A methionine near the target's C terminus was the most distinctive residue of the site, lying against CDR1, CDR2 and the framework of the starting nanobody at once. The target was a dinitrogenase iron-molybdenum cofactor biosynthesis domain-containing protein from Ignavibacteriota, possibly a single domain of it.

Target sequence: MKIAICSLSECKYSIIANSISETKYILIYDFIENKVIEKITNNFLNSPSSEIFCAQLLISKGISAVVCQNFEDNAKKLFDAANIQVIEDIQNMMV

Starting nanobody (VHH) sequence: QVQLQESGGGLVQAGGSLRLSCAASGNLLDLLRMGWYRQAPGKEREFVAAIVLDFITGYADSVKGRFTISRDNAKNTVYLQMNSLKPEDTAVYYCASGKGKYWGQGTQVTVSS

Backbone model:
Amino acid sequence: MKIAICSLSECKYSIIANSISETKYILIYDFIENKVIEKITNNFLNSPSSEIFCAQLLISKGISAVVCQNFEDNAKKLFDAANIQVIEDIQNMMV
Amino acid sequence: QVQLQESGGGLVQAGGSLRLSCAASGNLLDLLRMGWYRQAPGKEREFVAAIVLDFITGYADSVKGRFTISRDNAKNTVYLQMNSLKPEDTAVYYCASGKGKYWGQGTQVTVSS
Repeated sequence: MKIAICSLSECKYSIIANSISETKYILIYDFIENKVIEKITNNFLNSPSSEIFCAQLLISKGISAVVCQNFEDNAKKLFDAANIQVIEDIQNMMV
Repeated sequence: QVQLQESGGGLVQAGGSLRLSCAASGNLLDLLRMGWYRQAPGKEREFVAAIVLDFITGYADSVKGRFTISRDNAKNTVYLQMNSLKPEDTAVYYCASGKGKYWGQGTQVTVSS
């Protein structure tokens, strides 16, 4: 099971990015093996189209879920259509 | 499709420690985000801590530095280590999956003065 993590560094213990457009790296994490198996540099950092381009790239990677602080509605619609679970609100894990 | 079973609650004196466990079973996708919530008598259920995978954690401000959430992905078990307990921590503690899609039955924690 492959999970995408929006990260500010190449280490899995880094800060989770605020959004896909602000993420420096996307880490592909194998949940069963408990390790990062791929590190993707975001070449569209802070671009207006970054979130959609990154979403389409991640869909092509065969991930089961994606982790970020926030997602735009259009990215969430793409992930939902691809049966990819969105995991958000990491710092605000309340109610 | 998901079953959650808490254990480890009890009576403890202020300043003491307890470790809660939540044994989880079911669809692995529904278990990626796990959390602890608590409800004191006459109050609304409140967030305590959450974990995504086995290393991405978040805490309520009232428990930061005292409580630690962890999990063992191989055993599908989530833990809450509660240190420096206060009377205001007295509540029923619930394990939850997702953002409260599935709930355990709760375990009572009572902290005496």

All structures and changes in binding were computed, and none was checked by experiment. The binder's 113 residues were numbered sequentially, not by an antibody scheme. Every substitution was made in the binder, and each mutant was built on and compared with the reference, the best design up to that point.

The p.Leu28Lys/p.Arg33Lys mutant altered CDR1, where Leu28 lay against target Met1 and Phe31, and Arg33 touched target Met93 and hydrogen-bonded to the backbone of Glu88 and Asp89. The modelled interaction was essentially unchanged. Lys28 lost target Phe31, while Lys33 kept the arginine's contacts and added target Ile87, suggesting that one long cationic donor could replace another.

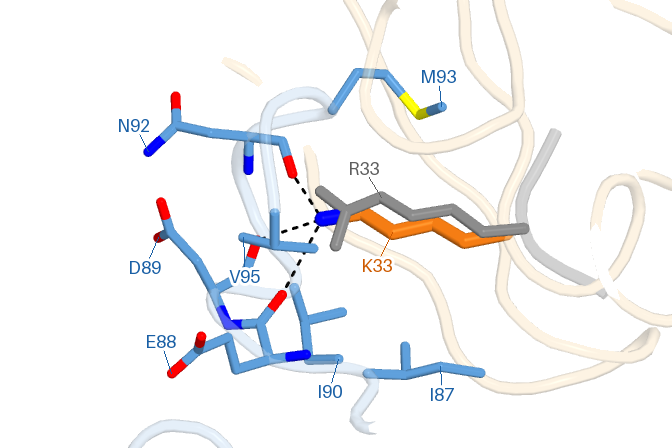
The p.Arg33Lys substitution is shown with the old side chain in gray, the new one in orange, and target residues, including Ile87, Glu88, Asp89 and Met93, in blue. In every panel, a dashed line is a polar contact in that particular model; a bond that most other predictions lack is treated as absent in the text.

In p.Leu29Ile/p.Lys99Tyr, the outgoing leucine had touched target Met1 and Ser64 and bonded through its backbone to Gln85, and the CDR3 lysine had formed a salt bridge with target Asp89. The pair was predicted to be harmless but brought no gain. Ile29 kept the same neighbors, and Tyr99 took over binder Arg33's bond to the target Glu88 backbone. The salt bridge appeared dispensable.

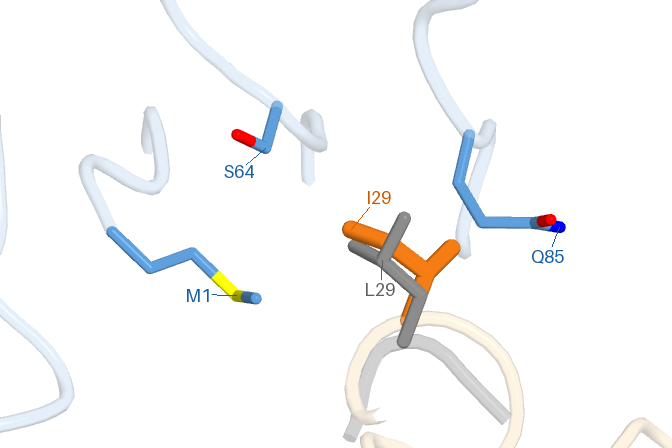
Close-up of p.Leu29Ile with target Met1, Ser64 and Gln85.

The p.Leu29Ala substitution shortened the same leucine beside target Met1 and Ser64. The modelled interaction held steady. Ala29 retained only the backbone hydrogen bond to target Gln85, so side-chain packing here probably contributed little.

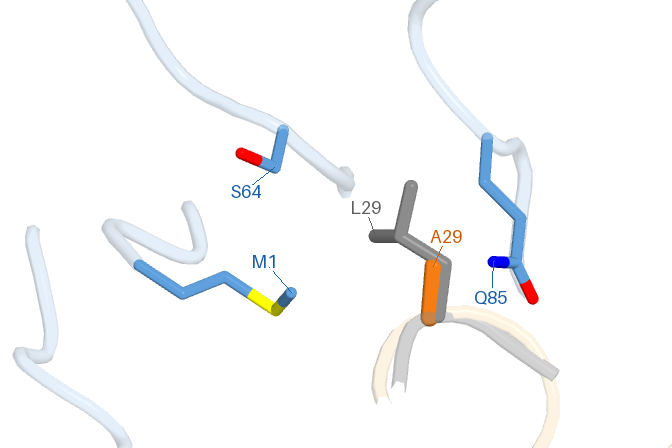
The p.Leu29Ala site beside target Met1, Ser64 and Gln85.

With p.Leu32Tyr/p.Arg33His, polar rings replaced Leu32, which rested on target Phe31 and Ile87, and Arg33, which bonded to the target backbone. The modelled interaction got weaker. Tyr32 hydrogen-bonded to target Gln85 and kept Ile87 but left Phe31, His33 touched only target Met93, and binder Leu29 lost its own bond to Gln85. A tyrosine may have suited this apolar patch poorly, although neither substitution was tested alone.

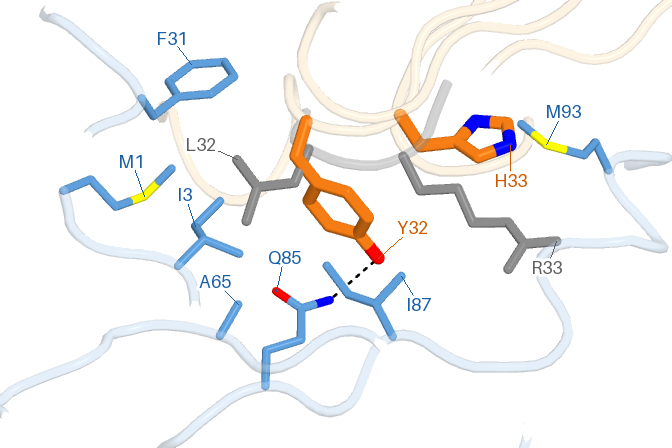
View of p.Leu32Tyr/p.Arg33His with target Phe31, Gln85, Ile87 and Met93.

In CDR2, p.Leu53Ile/p.Ile56Trp changed a leucine seated among target Ile3, Ile5, Tyr29 and Phe31 and an isoleucine touching target Ile16. The predicted effect was neutral. Trp56 reached further, to target Ile5, Val67 and Ile90, but Ile53 lost target Ile5 and binder Val52 lost target Ile87. The gains and losses may have cancelled.

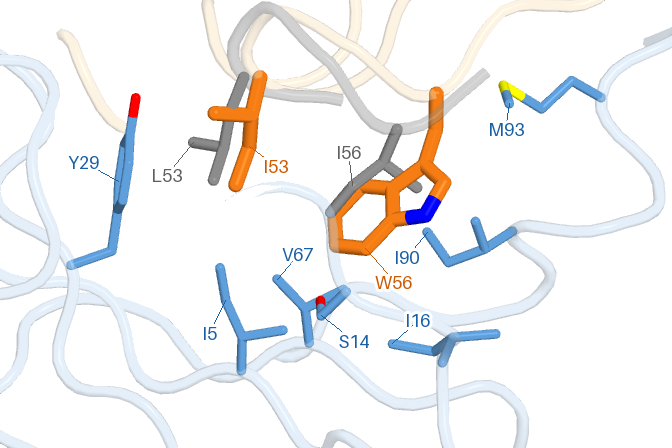
The p.Leu53Ile/p.Ile56Trp pair among target Ile5, Ile16, Tyr29, Val67 and Ile90.

The p.Lys99His mutant replaced the CDR3 lysine that paired with target Asp89. It was predicted to be harmless. His99 bonded to the backbone of target Glu88 instead, again implying that the charge pair was not needed.

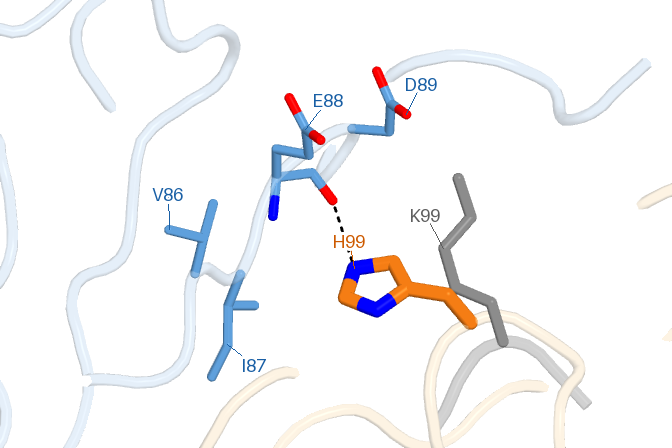
Close-up of p.Lys99His with target Glu88 and Asp89.

The CDR2 valine contacting target Val67 and Ile87 was lengthened in p.Val52Met. This left the modelled interaction about where it had been. Met52 kept only target Ile87, and binder Arg33 traded its bond to the target backbone at Asp89 for one at Asn92. The extra length seemed to rearrange contacts without improving the fit.

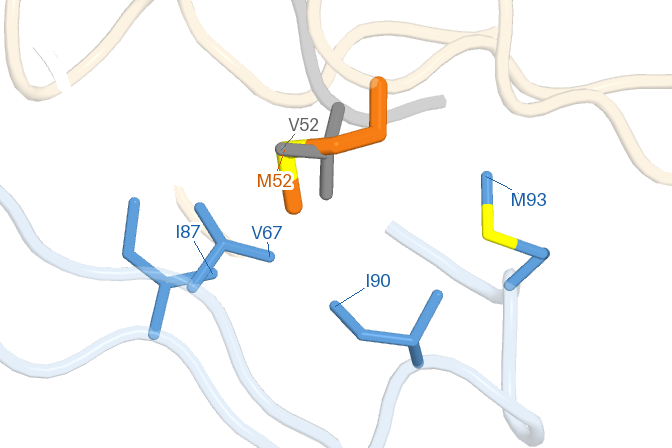
The p.Val52Met site with target Val67, Ile87, Ile90 and Met93.

The p.Arg33Met/p.Ile51Met mutant replaced the arginine bonded to target Glu88 and Asp89 and a CDR2 isoleucine that only grazed target Met93. No real change in binding was predicted. Both methionines made marginal contact, and binder Val52 gained target Met93. The arginine's hydrogen bonds apparently offered little net benefit, perhaps because water could satisfy the same groups.

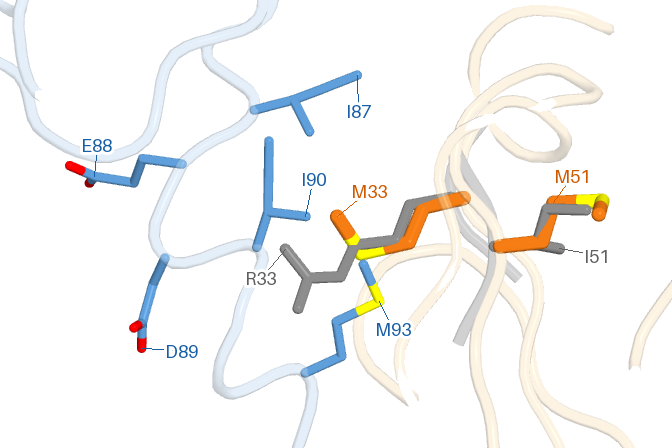
View of p.Arg33Met/p.Ile51Met with target Ile87, Glu88, Asp89 and Met93.

In p.Leu53Ile/p.Phe55Met, the leucine on the target's hydrophobic strands changed along with Phe55, which lay against target Ile5, Lys12, Tyr13 and Tyr29. The combination was predicted to be harmless. Ile53 preserved the leucine's contacts, Met55 held only target Lys12 and Tyr13, and binder Asp54 gained a salt bridge to that lysine. An aromatic ring at position 55 thus seemed optional in this setting.

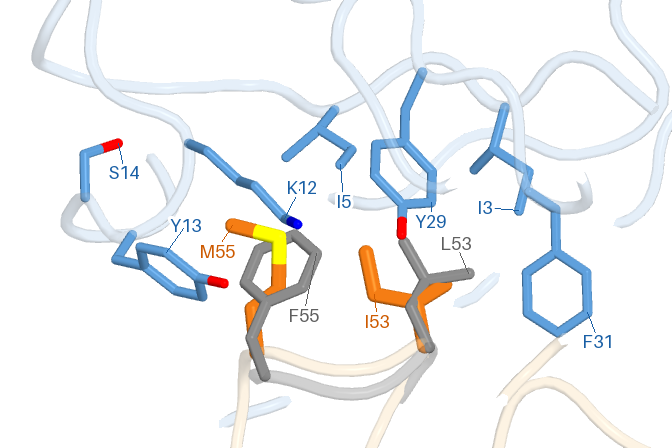
The p.Leu53Ile/p.Phe55Met pair with target Ile3, Ile5, Lys12, Tyr13, Tyr29 and Phe31.

The single substitution p.Arg33Tyr revisited the residue facing target Glu88, Asp89 and Met93. The modelled interaction got neither stronger nor weaker. Tyr33 stayed on target Met93, and binder Lys99 picked up the bond to the target Glu88 backbone, possibly compensating for the arginine.

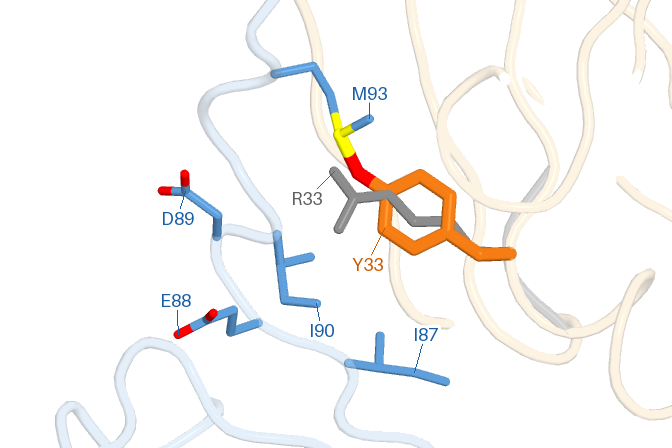
Close-up of p.Arg33Tyr with target Glu88, Asp89 and Met93.

An isomer replaced the CDR2 isoleucine next to target Ile16 in p.Ile56Leu. The swap was predicted to be harmless, and the starting design remained the reference. Leu56 added target Ile90, but binder Arg33 and Val52 each gave up contacts, which may have offset the gain.

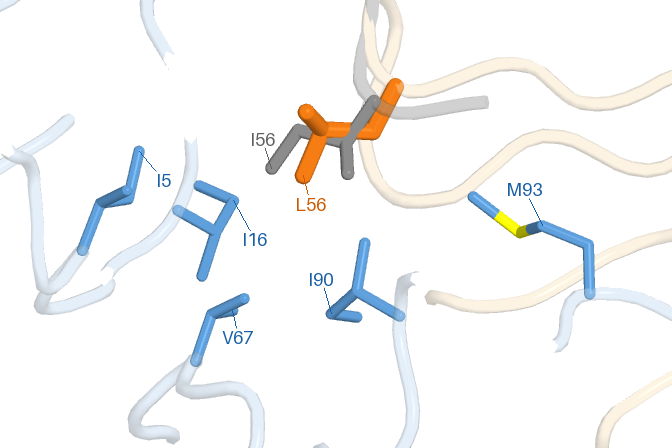
The p.Ile56Leu site near target Ile16 and Ile90.

The p.Leu31Met/p.Gly58Arg mutant changed a CDR1 leucine with no persistent target contact and a CDR2 glycine that just brushed target Ile90 and Met93. The modelled interaction got stronger, and this mutant became the reference. Arg58 lay along target Gln91 and Met93 and bonded to the Gln91 backbone. Elsewhere, binder Tyr37, Asp54 and Arg71 gained target Met94, Lys12 and Phe31, respectively. Met31 still made no lasting contact, so the new reach to the target's C-terminal loop was a plausible cause, though the substitutions were not separated.

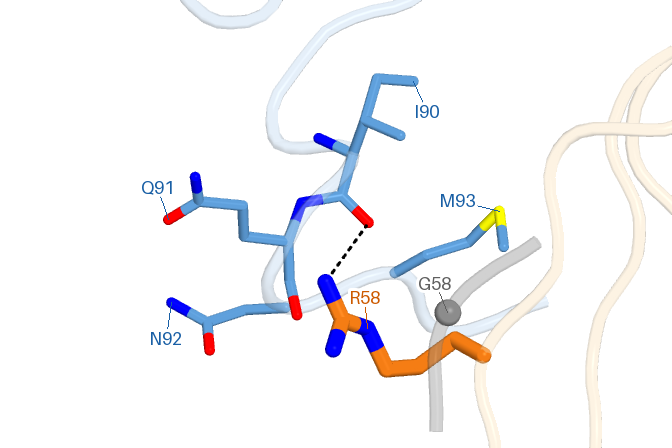
View of p.Gly58Arg with target Ile90, Gln91, Asn92 and Met93.

On this background, p.Phe55Trp enlarged the ring that touched target Ile5, Lys12 and Tyr13. Predicted binding stayed level. Trp55 added target Tyr29 and a hydrogen bond to the Lys12 backbone, so the contacts did not explain the lack of benefit.

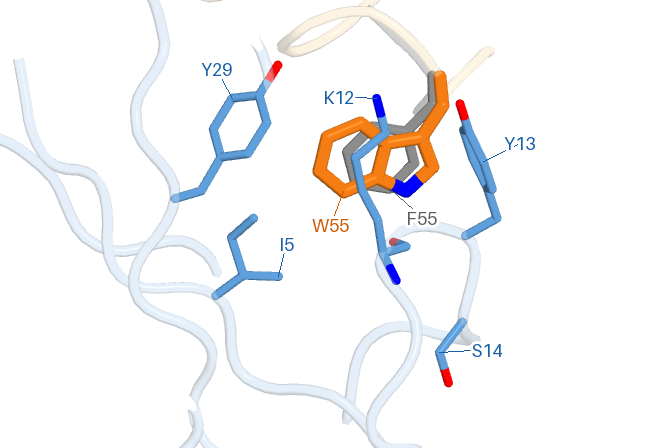
Close-up of p.Phe55Trp with target Ile5, Lys12, Tyr13 and Tyr29.

The p.Leu53Arg/p.Asp54Tyr mutant replaced the leucine among target Ile3, Ile5, Tyr29 and Phe31 and the aspartate that paired with target Lys12 and hydrogen-bonded to Asn34. It was predicted to be very harmful. The binder could no longer be placed reliably, so no new contacts could be assigned. Forcing a charge into a hydrophobic patch was a likely cause, although the bulky tyrosine may have contributed.

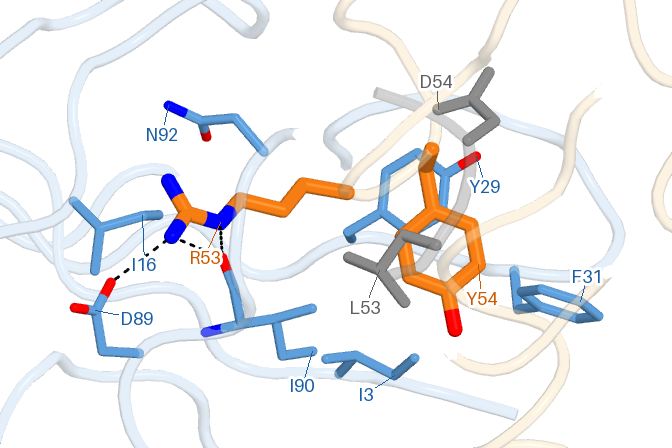
The p.Leu53Arg/p.Asp54Tyr pair with target Ile3, Ile16, Tyr29 and Phe31.

In p.Asp54Ala, the aspartate engaging target Lys12 and Asn34 was changed by itself. The substitution was predicted to be helpful and was carried forward. Ala54 scarcely reached target Tyr29 and Asn34, while binder Phe55, Phe47 and Arg33 regained target Tyr29, Met93 and Asp89, respectively. Stripping water from the carboxylate may have cost more than its polar contacts returned.

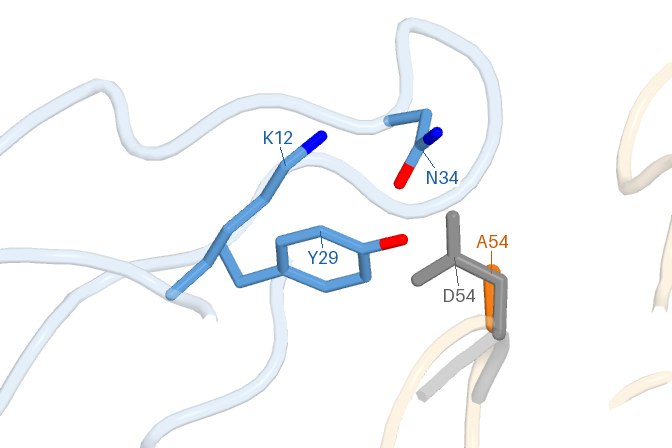
The p.Asp54Ala site with target Lys12, Tyr29 and Asn34.

Next, p.Arg33Ile/p.Val52Leu replaced an arginine that now touched target Val95 besides bonding to Glu88 and Asp89, and a valine left in only faint contact with target Ile87 and Ile90. A stronger modelled interaction made this mutant the reference. Ile33 kept target Val95, and Leu52 settled against target Val67, Ile87 and Met93. Better hydrophobic filling probably outweighed the lost hydrogen bonds, but the share of each substitution was unresolved.

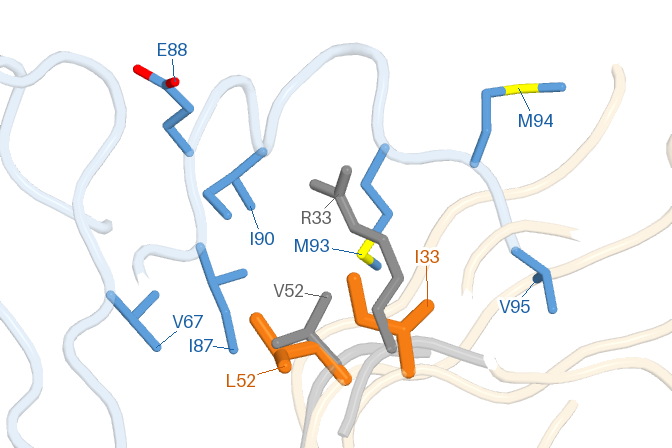
View of p.Arg33Ile/p.Val52Leu with target Val67, Ile87, Met93 and Val95.

The p.Phe55Trp substitution was repeated on the new reference, where Phe55 touched target Ile5, Lys12, Tyr13 and Tyr29. Once more it was predicted to be harmless, and it was not retained. Trp55 kept those contacts and bonded to the target Lys12 backbone, suggesting that phenylalanine already covered the useful surface.

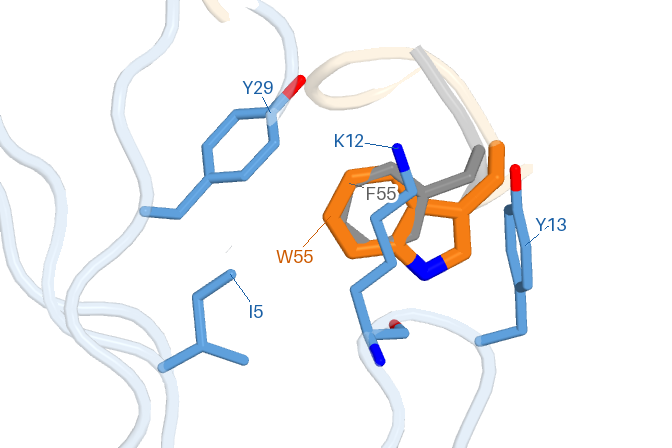
The p.Phe55Trp site among target Ile5, Lys12, Tyr13 and Tyr29.

The p.Leu52Ile/p.Phe55Ile mutant put β-branched residues in place of the leucine on target Val67, Ile87 and Met93 and the ring on target Ile5, Lys12, Tyr13 and Tyr29. The modelled interaction got weaker. Ile52 exchanged target Val67 for Ile90, Ile55 lost target Ile5 and Tyr13, and binder Gly100 lost its backbone bond to target Val95. Since methionine had been tolerated at position 55, shorter reach or branching at either site was a likelier cause than loss of the ring alone.

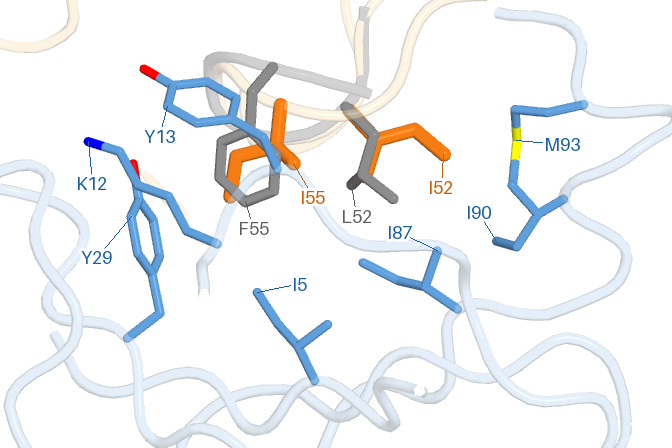
Close-up of p.Leu52Ile/p.Phe55Ile with target Ile5, Lys12, Tyr13, Tyr29, Ile87 and Met93.

In p.Arg58Trp, an indole replaced the arginine then lying along target Asn92 and Met93. The change was predicted to be harmful. Trp58 touched target Ile90 and Met93 and bonded to the Ile90 backbone, but binder Ile33 and Tyr37 both lost hold of target Val95. The rigid ring may have displaced the target's C-terminal tail.

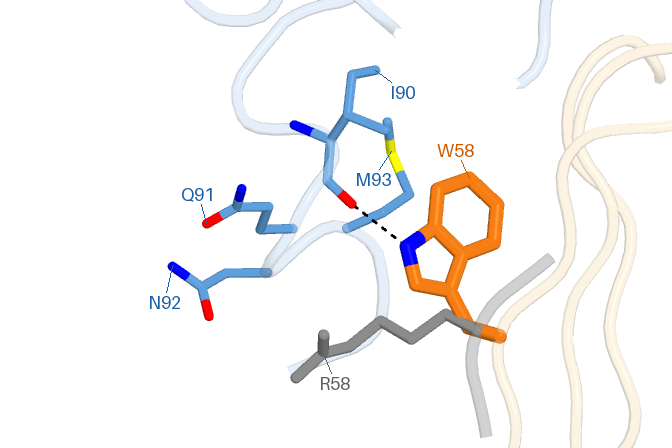
The p.Arg58Trp site with target Ile90, Gln91, Asn92 and Met93.

The best design overall was p.Leu31Met/p.Arg33Ile/p.Val52Leu/p.Asp54Ala/p.Gly58Arg. Its modelled interaction was far stronger than that of the starting nanobody, and its interface was predicted with confidence.

Final sequence: QVQLQESGGGLVQAGGSLRLSCAASGNLLDMLIMGWYRQAPGKEREFVAAILLAFITRYADSVKGRFTISRDNAKNTVYLQMNSLKPEDTAVYYCASGKGKYWGQGTQVTVSS

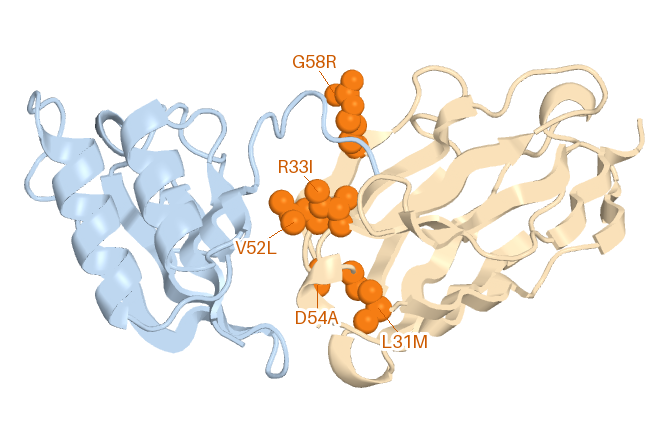
The whole final complex, with the target in pale blue, the binder in pale orange, and side chains that differ from the start as orange spheres.

Taken together, the predictions favored a binder that covered the target's hydrophobic strands with apolar side chains. Binder position 53 suited leucine or isoleucine against target Ile3, Ile5, Tyr29 and Phe31, with binder Leu32 alongside on target Ile3, Phe31 and Ile87. Leucine at position 52, introduced with isoleucine at 33, spanned target Val67, Ile87 and Met93. Position 55 accepted phenylalanine, tryptophan or methionine beside target Lys12 and Tyr13, and position 54 did better with a small, neutral alanine than with a salt-bridging aspartate.

The predictions also favored a hold on the target's C-terminal tail, with a long, flexible arginine at binder position 58 along target Asn92 and Met93, and binder Ile33, Tyr37, Ala96 and Gly100 around target Val95. Binder positions 28, 29, 56 and 99 tolerated the replacements tried, and added bulk at 55 or 56 brought no advantage. The changes to avoid, according to the models, were tryptophan at 58 and three pairings: tyrosine at 32 with histidine at 33, isoleucine at both 52 and 55, and above all arginine at 53 with tyrosine at 54.